The starting design was a 71-residue minibinder that laid two helices across a pentapeptide repeat protein from Pseudoflavonifractor.

Target sequence: MSDSLERDLTRCLQGEGELREREYAAQVLAGGDFSHLDCVQVVFRGCRLMGVDFSRSFFDRVRWERCDLSGCRFSECSFREAVFLDCRGEGCAFAQSAFSHTRVEEGSWRYANFAKTSWKTGLFQDCRLTQGVFSQVRHRNLAFRRADLTGADFFQTSLRGVDLSTCEIRGLTLSQDHQELRGAVLALEQAPDVAALLGVKWV

Starting design: DEEEEEIKEELEKLLKKLEKLMELYRKAAERKVVDGDDDDDDDDKEIDRLFEQGRQTLRAYLEEQGKLRQA

Co-folded model of the target and the binder:
């Protein structure tokens, strides 16, 4: 049974508590400042929450399933045991957020901004991350499986120990000396993609 | 007035505390495993503690902000 998201968010902004143990289905919200949320065990299903500002919020065991979150701001948020499943998050801003035990699976996150985020156990799997920004990310146990990272920006993000062998990695943005790739795990077939970053042409 | 200014000062203090807690959380989340050290559970416990402190600080901020709306 679905609740009214906009009413509940408005009550939270008035200091009337947290969003807890709720399911919101097919809700539509365009824009608005709904920052500083305390959100626990909430499921969003098929919602269109486009261009909404959720900055500086806490999300604990929150799931977004088949939602359109394009253009939402999740800056300076904390995520614990969160799941984004088959969402459209084009241009979402996650800058300076912290994640633990959080998964992003399927869907499209083109142009999403994860700059200056921190990760303790995270997974991006089966999703499109083209032109995504992962600059200055600090992480432990962050994995990418079958992710399209074409054109992604990893400037000042170490990929040591990260297995990219199942990912598309053409056109990455890295530091001048490419130090971010030291210790990354690649498939042999990806060598031309890495060499192209140095300006090598292939015939 | 002076009461309003005291509320704004407390809001600033709480926001600074929240920013500090987020920084500590980010540092705890990125900590690397040292060779032979497998205390991943201790890292998770610290992250949980910082997360809960952040939530408590957020709730205090929202309560204080409500005072401005009433003033």
């Amino acid at each position: 049974m679905s609740d009214s998201l906009e009413r509940d968010l408005t009550r939270c902004l008035q200091g009337e508590g947290e969003l807890r143990e709720r399911e919101y289905a097919a809700q539509v919200l365009a824009g608005g400042d709904f920052s500083h949320l305390d959100c626990v065990q909430v499921v969003f299903r098929g919602c269109r929450l486009m261009g909404v500002d959720f900055s500086r919020s806490f999300f604990d065991r929150v799931r977004w399933e088949r939602c359109d979150l394009s253009g939402c701001r999740f800056s300076e948020c904390s995520f614990r045991e969160a799941v984004f499943l088959d969402c459209r998050g084009e241009g979402c801003a996650f800058a300076q957020s912290a994640f633990s035990h959080t998964r992003v699976e399927e869907g499209s996150w083109r142009y999403a901004n994860f700059a200056k985020t921190s990760w303790k156990t995270g997974l991006f799997q089966d999703c499109r991350l083209t032109q995504g920004v992962f600059s200055q990310v600090r992480h432990r146990n962050l994995a990418f499986r079958r992710a399209d990272l074409t054109g992604a920006d990893f400037f000042q993000t170490s990929l040591r120990g990260v297995d990219l062998s199942t990912c598309e990695i053409r056109g990455l943005t890295l530091s001048q000396d490419h130090q971010e790739l030291r210790g990354a795990v690649l498939a042999l077939e990806q060598a031309p993609d890495v060499a192209a970053l140095l300006g090598v042409k292939w015939v | 007035d002076e009461e309003e200014e005291e509320i704004k000062e407390e809001l600033e203090k709480l926001l600074k505390k929240l920013e500090k807690l987020m920084e500590l959380y980010r540092k705890a989340a990125e900590r690397k495993v040292v060779d032979g050290d497998d205390d991943d559970d201790d890292d998770d416990k610290e992250i949980d503690r910082l997360f809960e402190q952040g939530r408590q600080t957020l709730r205090a901020y929202l309560e204080e902000q409500g005072k401005l709306r009433q003033a």

The binder's L18, F51 and L58 gathered around the target's F58, while its Y25 lay against the target's S78 and A98. Acidic residues early in the second helix faced the target's K120, R140 and R80, and further along the charges reversed, with binder arginines meeting the target's E18 and D38. All structures and changes in binding described here were computed, and none was confirmed by experiment.

The first mutant carried R55N, in the second helix. The arginine had formed salt bridges with the target's E18 and D38 and rested on its F58, although the target's positive R20 and R80 were also close. The modelled interface deteriorated sharply, and no reliable binding arrangement emerged. Asparagine is short and neutral, so it probably could neither reach the acids nor cover the aromatic ring.

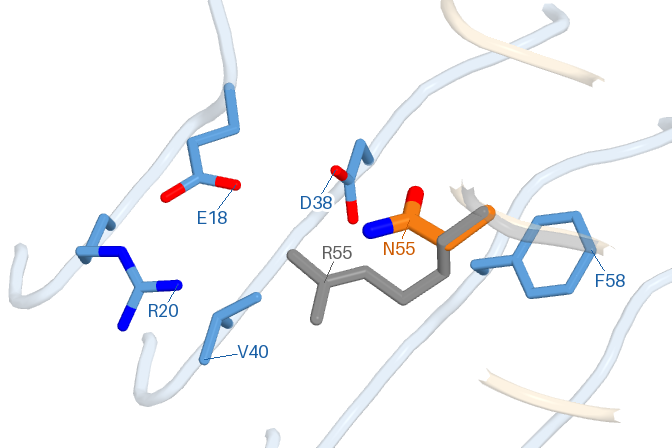
R55N overlaid on the earlier pose, with the old side chain in gray, the new one in orange, and target residues including E18, D38 and F58 in blue. Here and below, any dashes link polar atoms that lie close in one sampled model; some don't hold up in repeat predictions, and the text doesn't count them.

D44Y, in the same helix, replaced an aspartate that hydrogen-bonded to the target's H101 and paired with its K120. This mutant was expected to be a weaker binder. Its position on the target was uncertain, but a bulky, uncharged ring would seem a poor substitute for a carboxylate beside a lysine.

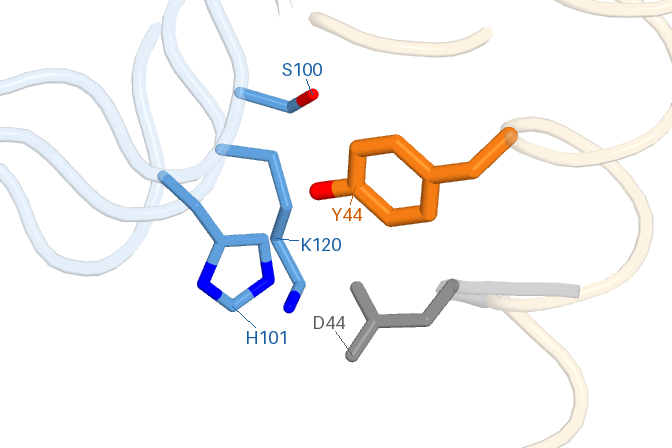
D44Y overlaid on the earlier pose, near the target's S100, H101 and K120.

In the first helix, A29K changed an alanine that sat against the target's S118. The modelled interface deteriorated, leaving the placement of the binder in doubt. A long, positive side chain may have been hard to accommodate so near the target's own K120 and R140.

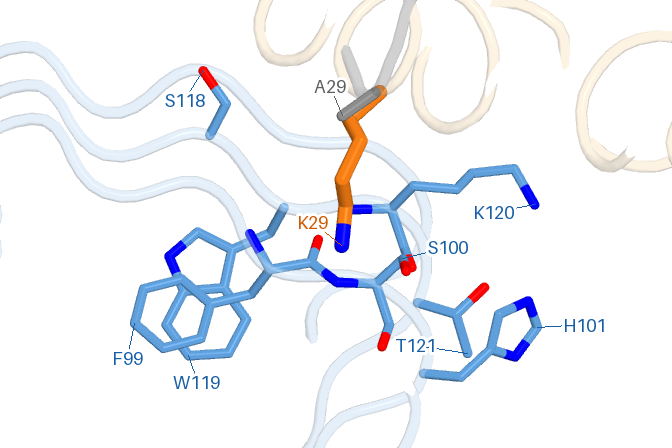
A29K overlaid on the earlier pose, with the target's S118, W119 and K120 among the residues drawn.

F51L altered the middle of the second helix, where the phenylalanine lay among the target's F58, D60, S78 and R80. A much weaker binder was predicted, with no dependable pose. Leucine preserves hydrophobicity but lacks a broad, flat face, which suggested that shape mattered here.

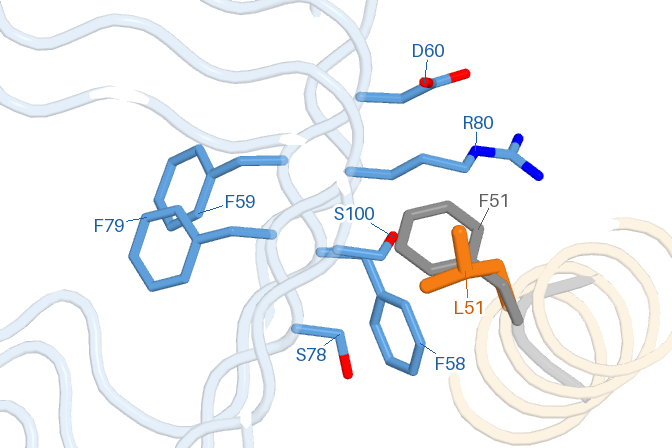
F51L overlaid on the earlier pose, among target residues including F58, D60, S78 and R80.

F51S exchanged the same ring, with the same target neighbors, for a small polar group. Again the modelled interface deteriorated and the binder could not be placed with confidence. Serine presumably left the patch uncovered, though this did not explain why the setback was smaller than with leucine.

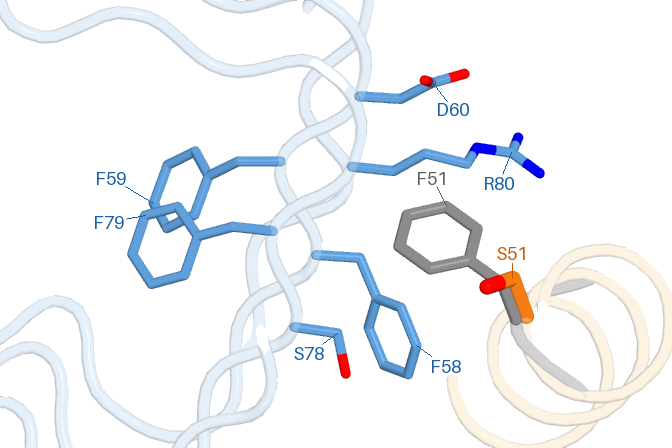
F51S overlaid on the earlier pose, with the target's F58, D60, S78 and R80 nearby.

Two turns further along, L58F replaced a leucine in contact with the target's H36, D38 and F58. The mutant was expected to bind more weakly, and its pose was unreliable. A larger, rigid ring may not have fitted the space that suited a branched side chain.

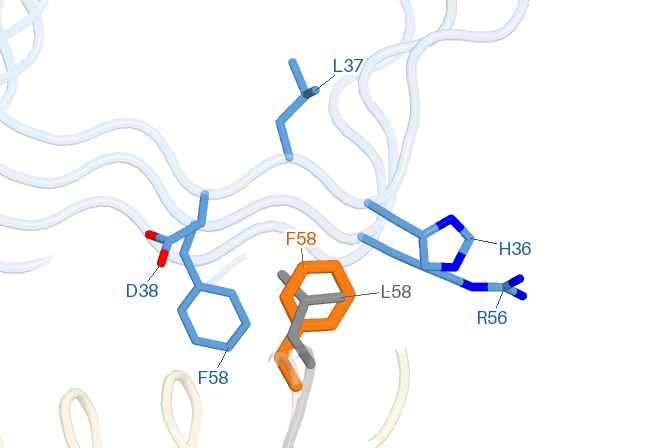
L58F beside target residues including H36, D38 and F58.

R31V lay in the loop between the helices, where the arginine's backbone hydrogen-bonded to the target's R140. The prediction was for a weaker binder, without a well-defined complex. Valine retains the backbone groups, so the cause may have been indirect: branching close to the main chain can restrict the shapes a loop adopts.

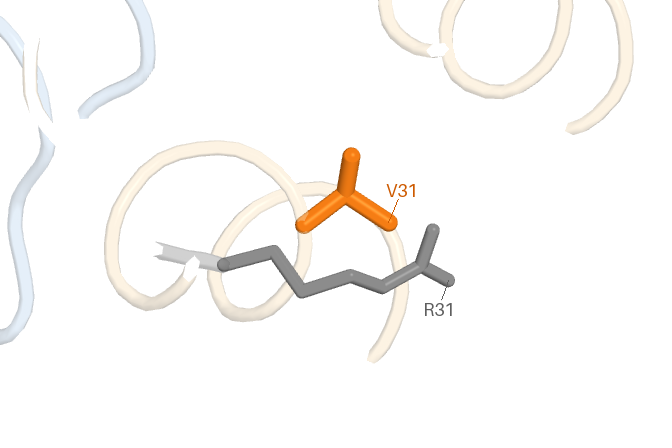
R31V overlaid on the earlier pose, with no target residue close enough to be drawn.

E19Y changed a glutamate of the first helix that had no consistent contact with the target. The modelled interface improved greatly, and this mutant became the current lead. The tyrosine hydrogen-bonded to the target's H36 and lay against its R56, which the binder's M22 now also touched. The binder's R26 moved from the target's Q96 and S118 to A98, and its F51 gained contact with the target's F79. Tyrosine probably suited the site because it offers both a flat surface for an arginine and a hydroxyl for a histidine, putting an idle position to use.

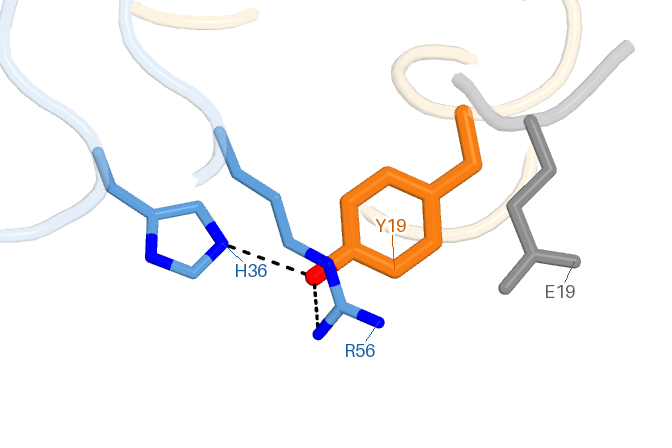
E19Y with the target's H36 and R56.

On this background, F51Y added a hydroxyl to the ring that touched the target's F58, D60, S78, F79 and R80. The modelled interface deteriorated severely, and no trustworthy pose was found. The site may have lacked room for the hydroxyl, or buried it without a partner. Together with the leucine and serine results, this pointed to a close fit around phenylalanine.

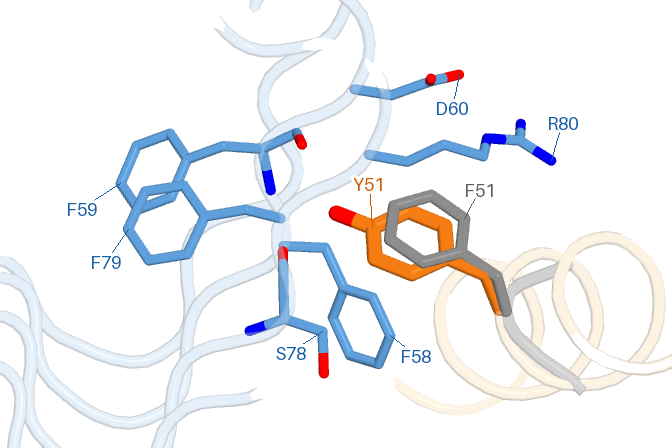
F51Y overlaid on the earlier pose, amid target residues including F58, D60, S78, F79 and R80.

A29V returned to the alanine beside the target's S118. The mutant was expected to be a stronger binder and, carrying both E19Y and A29V, became the current lead. Valine touched the target's S118, W119 and K120, and its backbone hydrogen-bonded to R140. The binder's K32 gained a hydrogen bond to the backbone of the target's H139, while the binder's R26, D44 and F51 lost contacts with the target's S118, H101 and F79, respectively. A compact, nonpolar branch apparently filled space that alanine left open, without the length or charge of lysine.

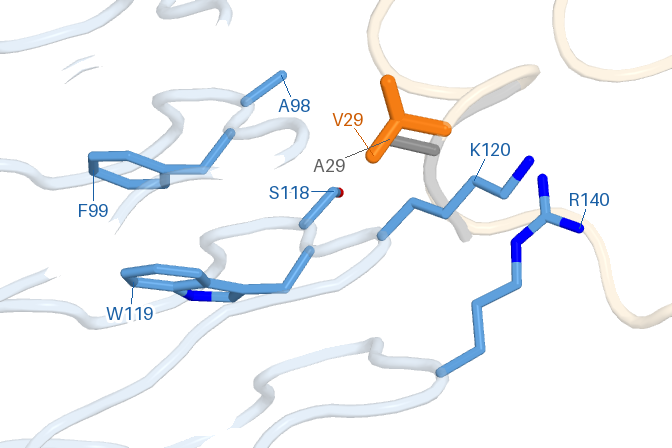
A29V with target residues including S118, W119, K120 and R140.

R31K revisited the loop arginine whose backbone bonded to the target's R140. The modelled interface was essentially unchanged in quality, and the edit was not kept. Lysine preserved that bond, although the neighboring K32 lost its link to the target's H139. Unlike valine, lysine shares arginine's flexibility and charge, either of which might have helped the loop keep its shape.

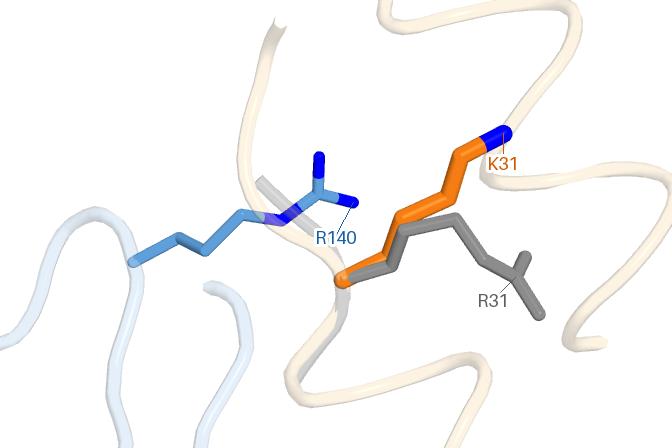
R31K beside the target's R140.

E52D shortened a glutamate in the second helix that paired with the target's R80 but also lay near its negative D60. The mutant was expected to bind about as well as the current lead, which stayed in place. Aspartate kept the salt bridge and was no longer close to D60, but the binder's R55 now approached the target's like-charged R80. New contacts also appeared between the binder's E30 and the target's R138, and between its F51 and the target's F79. Either acid seemed adequate here.

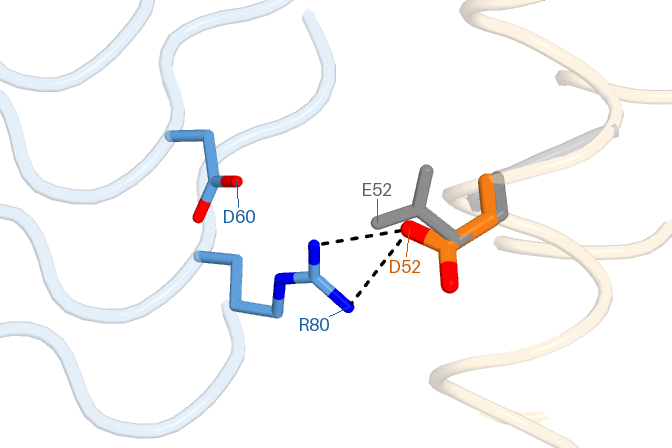
E52D with the target's D60 and R80.

D40E lengthened an aspartate near the start of the second helix that formed a salt bridge with the target's K120. Predicted binding held level, so the edit was set aside. The glutamate only grazed K120; elsewhere, the binder's E30 paired with the target's R138 and its K32 let go of the target's H139. The original bridge may have contributed little, as is common for exposed ion pairs.

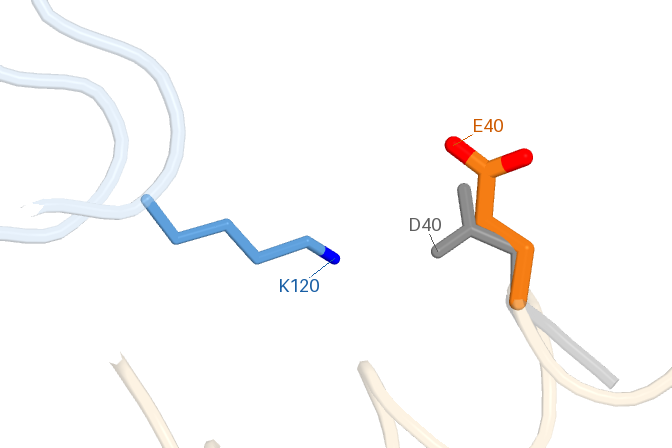
D40E near the target's K120.

One turn along, D44M substituted methionine for another aspartate paired with the target's K120. A far weaker binder was expected. The binder adopted a different pose, in which the methionine merely brushed the target's R48. Since tyrosine had also fared poorly here, the small, charged side chain probably helped hold the helix in register.

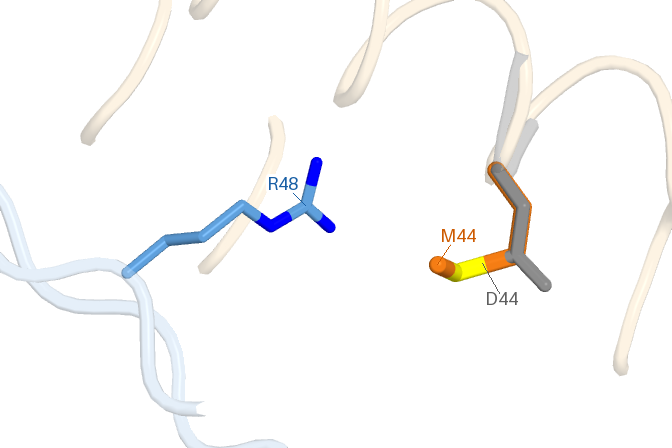
D44M near the target's R48, with the previous binder overlaid on the new pose.

At the end of the first helix, E30V replaced a glutamate that hydrogen-bonded to the target's S118 and lay along its R138. The modelled interface deteriorated markedly. Valine made no lasting contact with the target, and the losses spread: the binder's Y25 gave up its bond to the backbone of the target's F79, its A28 the bond to R140, and its V29 the contact with W119. The glutamate's reach and polar tip seemed to secure this whole end of the helix, and valine's low helix propensity may have added to the damage.

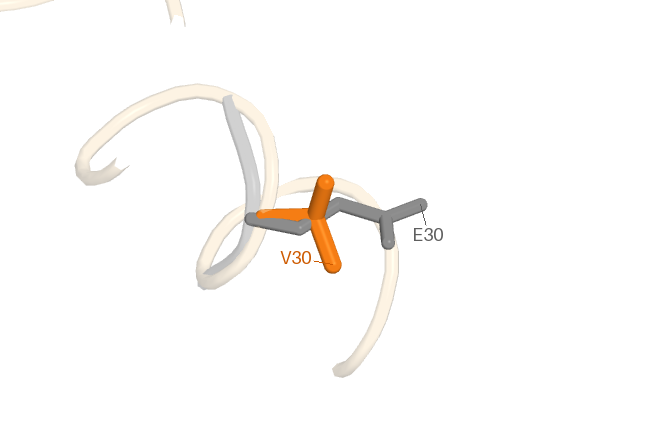
E30V, with the previous binder overlaid on the new pose and no target residue close enough to be drawn.

D40A removed the carboxylate with which position 40 engaged the target's K120. The modelled interface neither improved nor deteriorated appreciably, and the current lead was retained. Alanine scarcely reached K120. The binder's E30 gained a salt bridge to the target's R138, while its K32 and R59 lost their links to the target's H139 and D38. This bridge to K120 again looked dispensable, perhaps because the binder's D43 and D44 were well placed to serve the same lysine.

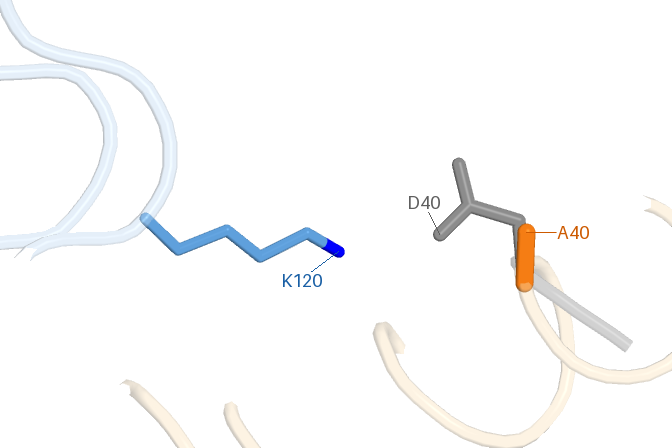
D40A near the target's K120.

R55H replaced the arginine that, in the current lead, paired with the target's D38, rested on its F58 and lay near its R20. The mutant was expected to be a much weaker binder. Histidine touched and hydrogen-bonded to D38, but the salt bridge and the F58 contact were gone, as was the bond from the binder's K32 to the target's H139. As with asparagine, a shorter, largely neutral side chain apparently could not supply arginine's combination of charge and reach.

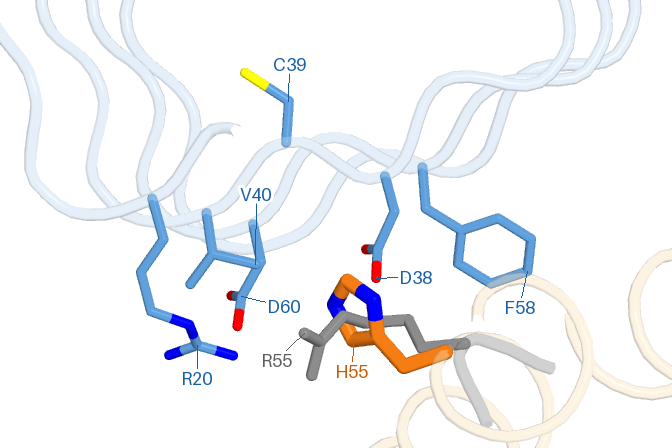
R55H with target residues including R20, D38 and F58.

The best design overall carried just E19Y and A29V. It had a confidently modelled interface and was expected to be a much stronger binder than the starting design.

Final design: DEEEEEIKEELEKLLKKLYKLMELYRKAVERKVVDGDDDDDDDDKEIDRLFEQGRQTLRAYLEEQGKLRQA

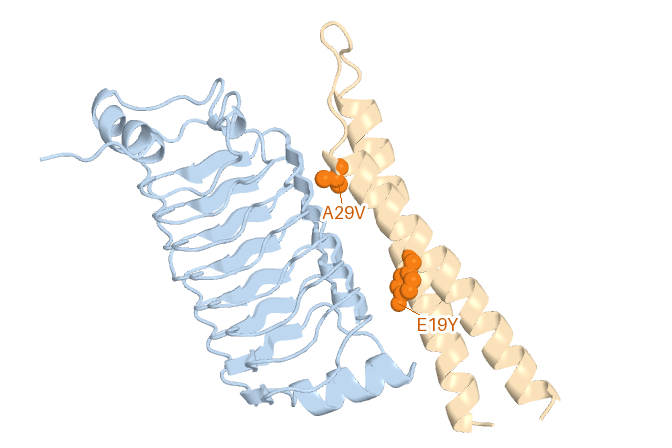
The final complex, with the target in pale blue, the binder in pale orange and the side chains that differ from the start as orange spheres.

For this target, the predictions favored a closely fitted core around its F58: phenylalanine at binder position 51, leucine at 58, and arginine at 55 to span the target's F58 and D38. On the first helix they favored tyrosine at 19 for the target's H36 and R56, a compact nonpolar valine at 29 against its S118, W119 and K120, and glutamate at 30 for its S118 and R138. Aspartate at binder position 44 was the preferred partner for the target's K120, whereas position 40 tolerated losing its charge, 52 accepted either acid, and 31 accepted arginine or lysine. The changes to avoid, by these predictions, were reshaping the core side chains even conservatively, placing lysine at 29 or valine at 31, and trading the acids at 30 and 44 for hydrophobic residues.